Target, an ATP synthase epsilon chain from Hyphomicrobiales: MAEPFLFDLVTPSALLISEEVQQVVVPGQEGFFTMLRQHAPLMTTLKPGFLEVLKTSGETQRIYVRGGFADATPDSLTILADFAVPETELNADIIDEHIREAEAELEAAAGDMSKYPVAHKRVSDLHDVRRWIIPA

Starting design, a 71-residue minibinder: SRAQDEAIFEFFVEGFAIGRELGISPRDALNLLMAELRRRYPDAFEGLRPEPPRADPAKVEAFRRRLAALQ

Here is the predicted structure of the unmutated complex.
Amino acid sequence: MAEPFLFDLVTPSALLISEEVQQVVVPGQEGFFTMLRQHAPLMTTLKPGFLEVLKTSGETQRIYVRGGFADATPDSLTILADFAVPETELNADIIDEHIREAEAELEAAAGDMSKYPVAHKRVSDLHDVRRWIIPA
Amino acid sequence: SRAQDEAIFEFFVEGFAIGRELGISPRDALNLLMAELRRRYPDAFEGLRPEPPRADPAKVEAFRRRLAALQ
């Protein structure tokens, strides 16, 4: 039986999750990684995508995050998300708004060599999320 | 607001980095950051009561001083 670890998911306005869980799959900027008890320390930014949370009950929950930051230790994971909603509340209108915002940031980054590549990747990553949404 | 949310996000990012430097656990850092952000933005985290830190008081004081110097 896998030992649980503490998982905190926070946004600028709310602490959305604070509980022990068995596993979290995290959409890291460099690729997805799986958080388990005893994971080596890690600090990384997030790309748009889904957290997949395996609760101690054995149930899974998917949560869309637009972006953010993950701070992992051997016995805890803290995620700061700039926007987060459960998958069941996610729709194309939300993603399209996020894409429009990211496209505006990309346009504003034109000529800024430090910002443009990151902004471009963000637009691409959001389109990947949009392709995963299954129409009702 | 969006501007406030962006400021809070950046404050968290910087605060967690400081916490790692000082050896503050992520949970202690989170609670200390929420407490400071509620002072700066009264409508942030309404209804939440951050837990008291478990870390050594000297580390907590150093952390608070570093946070106060941000922005």

The site is mostly beta strand, including the target's D8, V10, L15, F69, D71, T78 and L80, with P12, S13 and D82 in loops and E101 on a helix. The binder meets it with two helices and the loop after them. All structures and binding outcomes here are computer predictions, not measurements. Each design is compared with the baseline, the best one so far.

The first design swaps R to I at position 27 and F to Y at position 45. R27, on helix 2, forms a salt bridge with target D8 and a hydrogen bond with S18, while F45, in the loop, lies against target V10, P12, S13 and A14. The pair is predicted to be very damaging, and no reliable bound arrangement emerges. Either the lost charge or the added hydroxyl could be responsible.

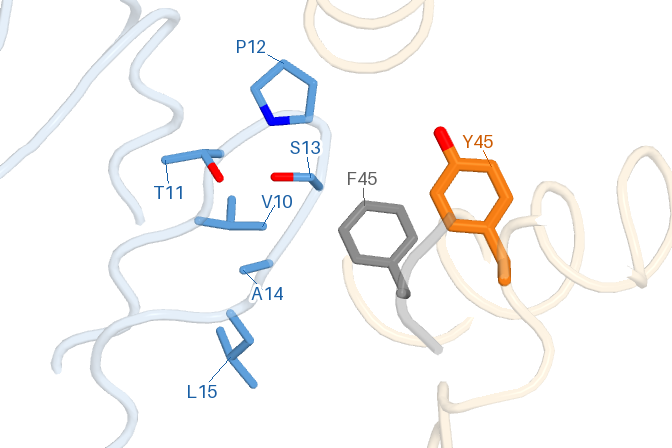
F to Y at position 45, overlaid on the earlier design's pose near target V10 to L15, with the old side chain gray, the new one orange and the target blue. Throughout, dashed lines are the polar contacts of just the one model drawn; the text follows the consensus of the predictions, so the two can differ.

Next come I to V at position 8 and A to G at position 17, both on helix 1. I8 rests on target P12, and A17 has no consistent partner. This design is inferior by the score, and its placement is uncertain. Valine shortens the reach to the proline and glycine tends to loosen a helix, so both are suspects.

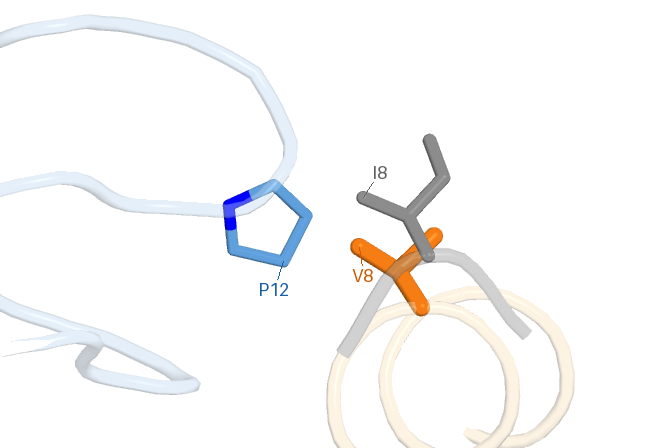
I to V at position 8, beside target P12.

Another design swaps D to G at position 43, a loop residue with no lasting hold on the target. The change is predicted to be strongly advantageous and becomes the baseline. G43 finds no partner either, so direct contact doesn't explain it. Glycine may let the loop turn more easily, or shedding a negative charge may help near an acidic target.

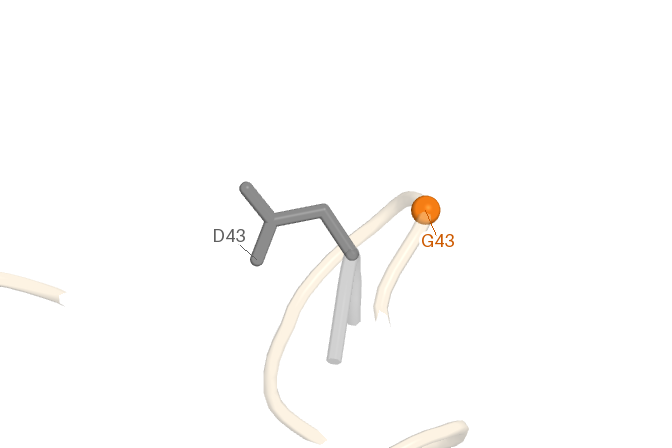
D to G at position 43, with no target residue close enough to draw.

F to L at position 9 replaces a helix 1 ring that sits against target G68, L80, A81 and D82. By the score, the result is far inferior. Leucine keeps L80 and D82 and reaches P12, but loses G68 and A81, while binder F45 gains a backbone hydrogen bond to target S13. Glycine leaves an open patch on a strand, which a flat ring probably covers better.

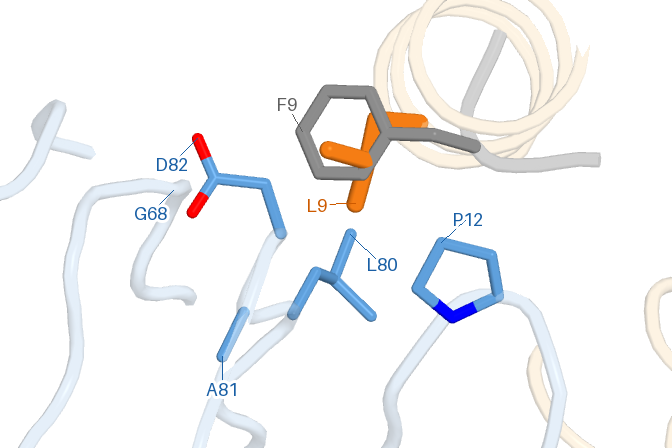
F to L at position 9, among target P12, G68, L80, A81 and D82.

One helical turn along, V13 touches target F69, and the swap is V to W at position 13. Heavy damage is predicted. Tryptophan keeps F69 and adds target M43 and T45, and other contacts appear, including a salt bridge from binder R2 to target E105. However, binder F9 shifts toward F69 and off A81 and D82, suggesting that the extra bulk unseats its neighbor.

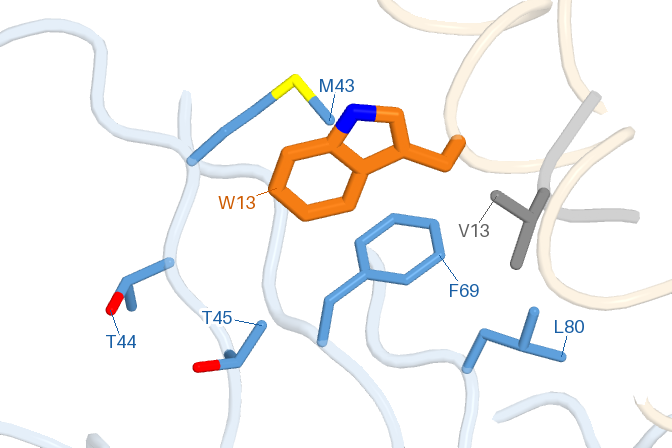
V to W at position 13, near target M43, T45 and F69.

Back in the loop, F to L at position 45 alters the residue spanning target V10, P12, S13 and A14. This design is greatly inferior by the score. Leucine holds only P12, apparently lacking the breadth to cover this turn in the target.

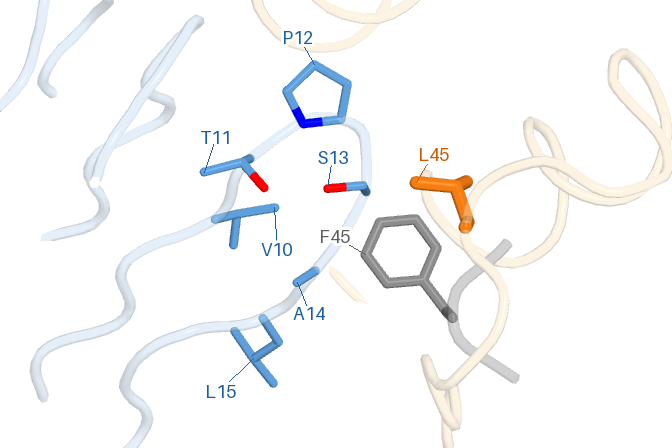
F to L at position 45, facing target V10 to L15.

R to K at position 27 keeps the charge of a residue that now touches target L6 as well as bonding to D8 and S18. The swap is predicted to be severely damaging. Lysine retains all those partners, though the distant salt bridge from binder R2 to target E101 disappears. The local contacts offer no explanation, but arginine's broad guanidinium group may hold the geometry better.

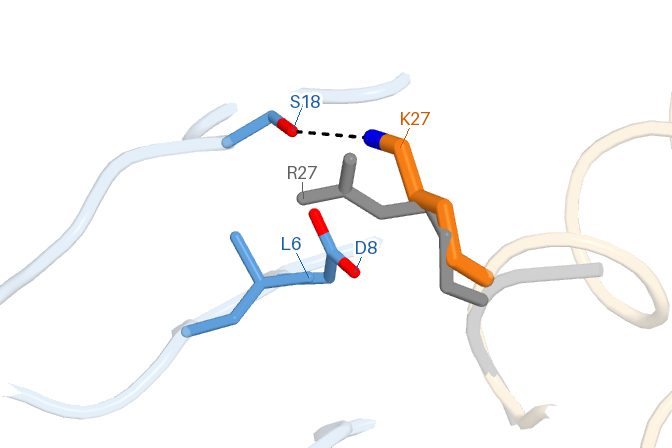
R to K at position 27, with target L6, D8 and S18.

On helix 1, F16 lies across target F69 and T78. With F to M at position 16, the design is inferior by the score. Methionine keeps T78 but loses F69, so contact between the two aromatic rings is probably worth having.

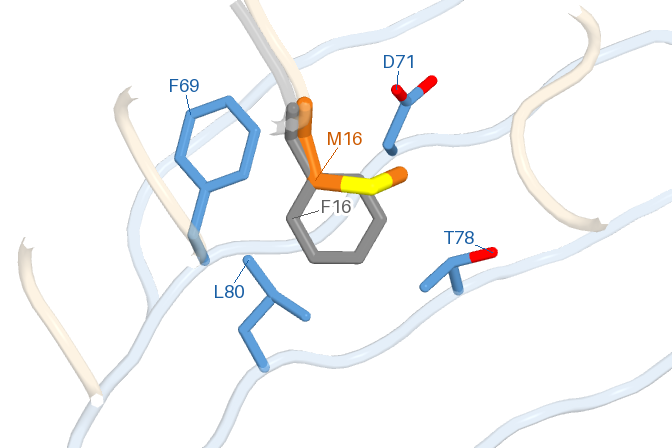
F to M at position 16, near target F69, D71, T78 and L80.

I to A at position 8 trims the side chain resting on target P12. The predicted damage is large. Alanine still touches the proline, but binder F12 loses target V10. A lone methyl group may give too little support to keep this end of the helix seated.

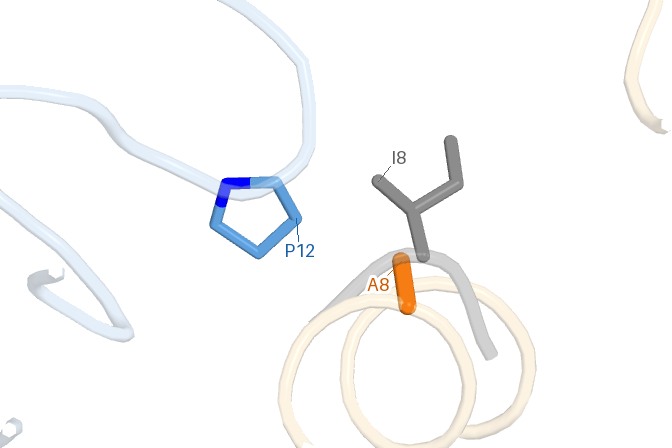
I to A at position 8, next to target P12.

F to Y at position 12 adds a hydroxyl to the helix 1 ring that contacts target V10 and L80. The design comes out inferior by the score. Tyrosine keeps both partners and binder F16 gains L80, so lost contact isn't the cause. The hydroxyl may be costly to bury among these nonpolar residues.

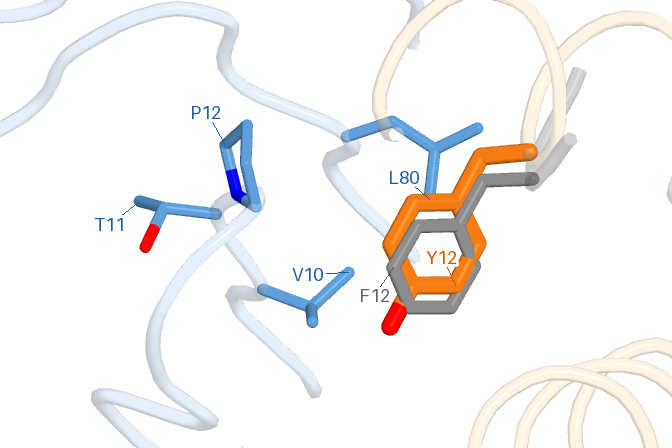
F to Y at position 12, near target V10, P12 and L80.

I to W at position 8 puts a much bigger side chain where isoleucine meets target P12. This is predicted to be highly damaging. Tryptophan still contacts P12 and binder R2 leans onto target E101, but binder E6 ends up near target E105, where like charges repel. Taken with the alanine result, this suggests a spot sized for a medium side chain.

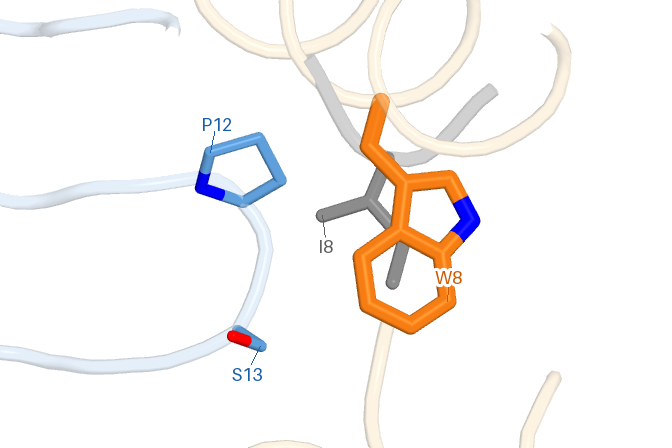
I to W at position 8, by target P12 and S13.

The next design combines F to L at position 12 with F to L at position 63. F12 touches target V10 and L80, whereas F63, on helix 3, has no regular target contact. The pair is superior by the score, and both swaps enter the baseline. L12 keeps only V10, L63 stays off the interface, and binder F16 gains target D71 and L80. A smaller residue at 12 may let F16 settle in, though neither swap can be credited separately.

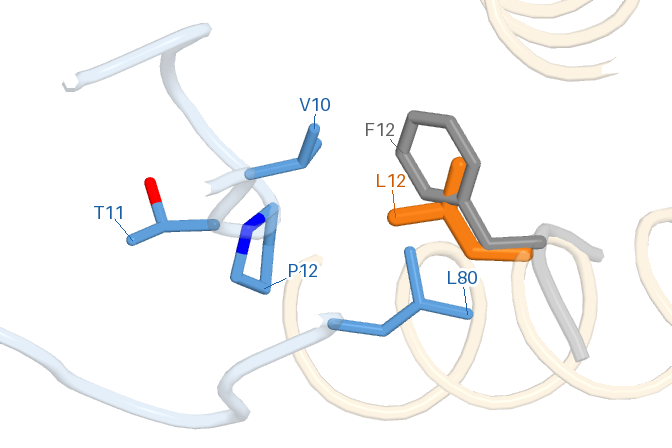
F to L at position 12, with target V10, P12 and L80.

R to N at position 2 and R to F at position 27 are tried together. R2 pairs with target E101, and R27 engages target L6, D8 and S18. The combination is predicted to be badly damaging. Neither replacement keeps a steady contact, binder F16 loses target D71, and binder L48 loses target L15. Removing both salt bridges plausibly loosens the interface, but their shares can't be separated.

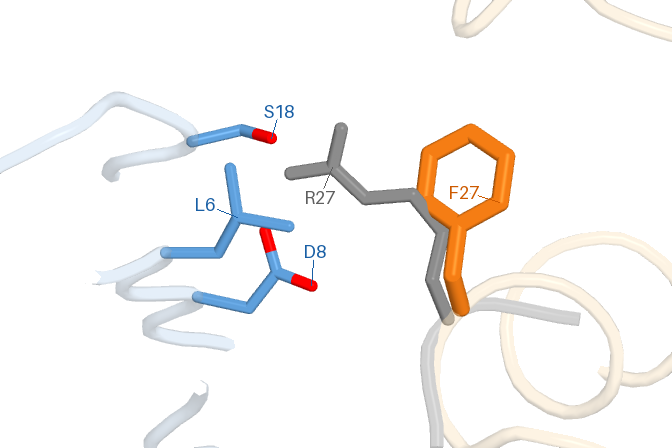
R to F at position 27, near target L6, D8 and S18.

F to G at position 45 removes the side chain that covers target V10, S13 and A14 in this baseline. By the score, it is inferior. Glycine only grazes S13, and binder M34 loses target L15. As with leucine, the likely cost is leaving the target's turn uncovered.

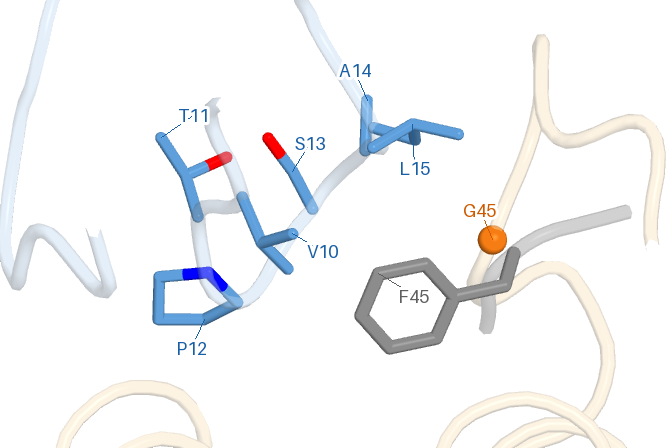
F to G at position 45, opposite target V10 to L15.

L to I at position 12 changes only the branching of the residue touching target V10. The design is far inferior by the score. Isoleucine trades V10 for L80, and binder F16 loses target D71. Branching next to the backbone probably points the side chain differently, so shape seems to matter here along with hydrophobicity.

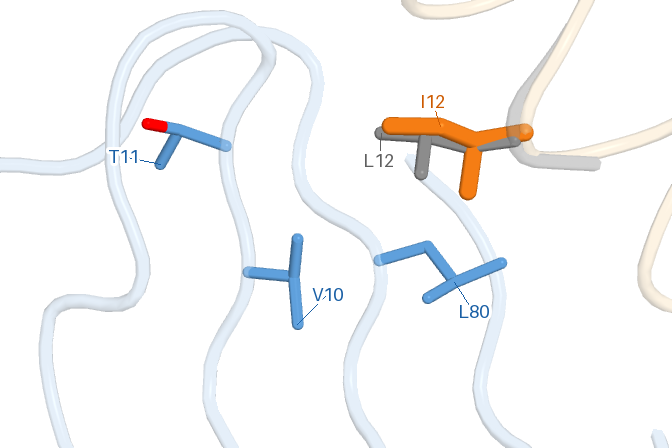
L to I at position 12, near target V10, T11 and L80.

R to I at position 20 replaces a helix 1 residue that touches target M43 and forms a salt bridge with target D71. The swap is predicted to be advantageous and is kept. I20 has no stable target contact, so the gain has no obvious source at the interface. Possibly the salt bridge wasn't repaying the cost of pinning down a long, charged side chain.

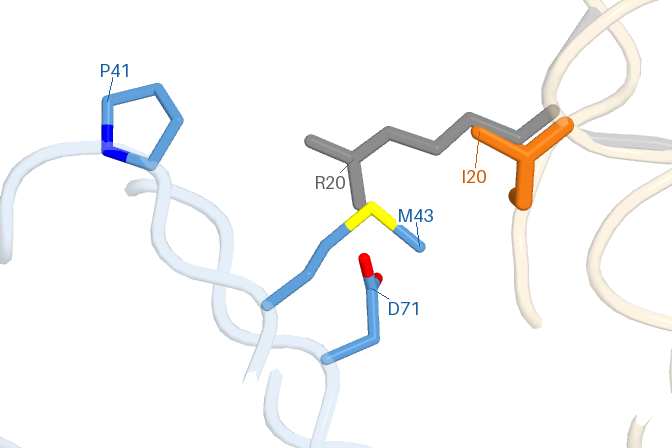
R to I at position 20, near target P41, M43 and D71.

That makes the overall best design: SRAQDEAIFEFLVEGFAIGIELGISPRDALNLLMAELRRRYPGAFEGLRPEPPRADPAKVEALRRRLAALQ

It carries L12, I20, G43 and L63, is far superior to the start by the score, and has a confidently modelled interface.

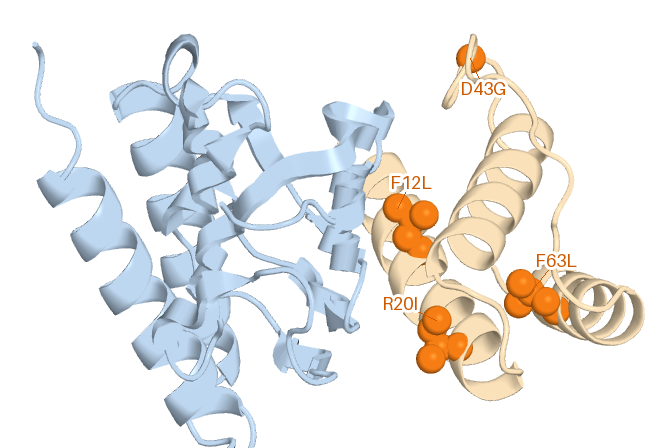
The final complex, with the target pale blue, the binder pale orange and side chains that differ from the start as orange spheres.

For this target, the predictions favor a mostly nonpolar binder face with closely fitted side chains. Phenylalanine is preferred at position 9 over target G68, L80, A81 and D82, at 16 over target F69, D71, T78 and L80, and at 45 against target V10 and A14. Around these rings, the models favor isoleucine at 8 on target P12, a compact valine at 13, and leucine at 12 on target V10, the last tested alongside leucine at 63. Binder D5, L30 and M34 also make contact but were never varied.

Arginine is favored at 27, even though only its contact with target L6 persists in the final model. Arginine at 2 pairs with target E101 but was never changed alone. Glycine at 43 and isoleucine at 20 help without steady target contact. The predictions argue against replacing the rings at 9, 16 and 45 with smaller residues, tryptophan at 8 or 13, alanine at 8, tyrosine or isoleucine at 12, and lysine at 27.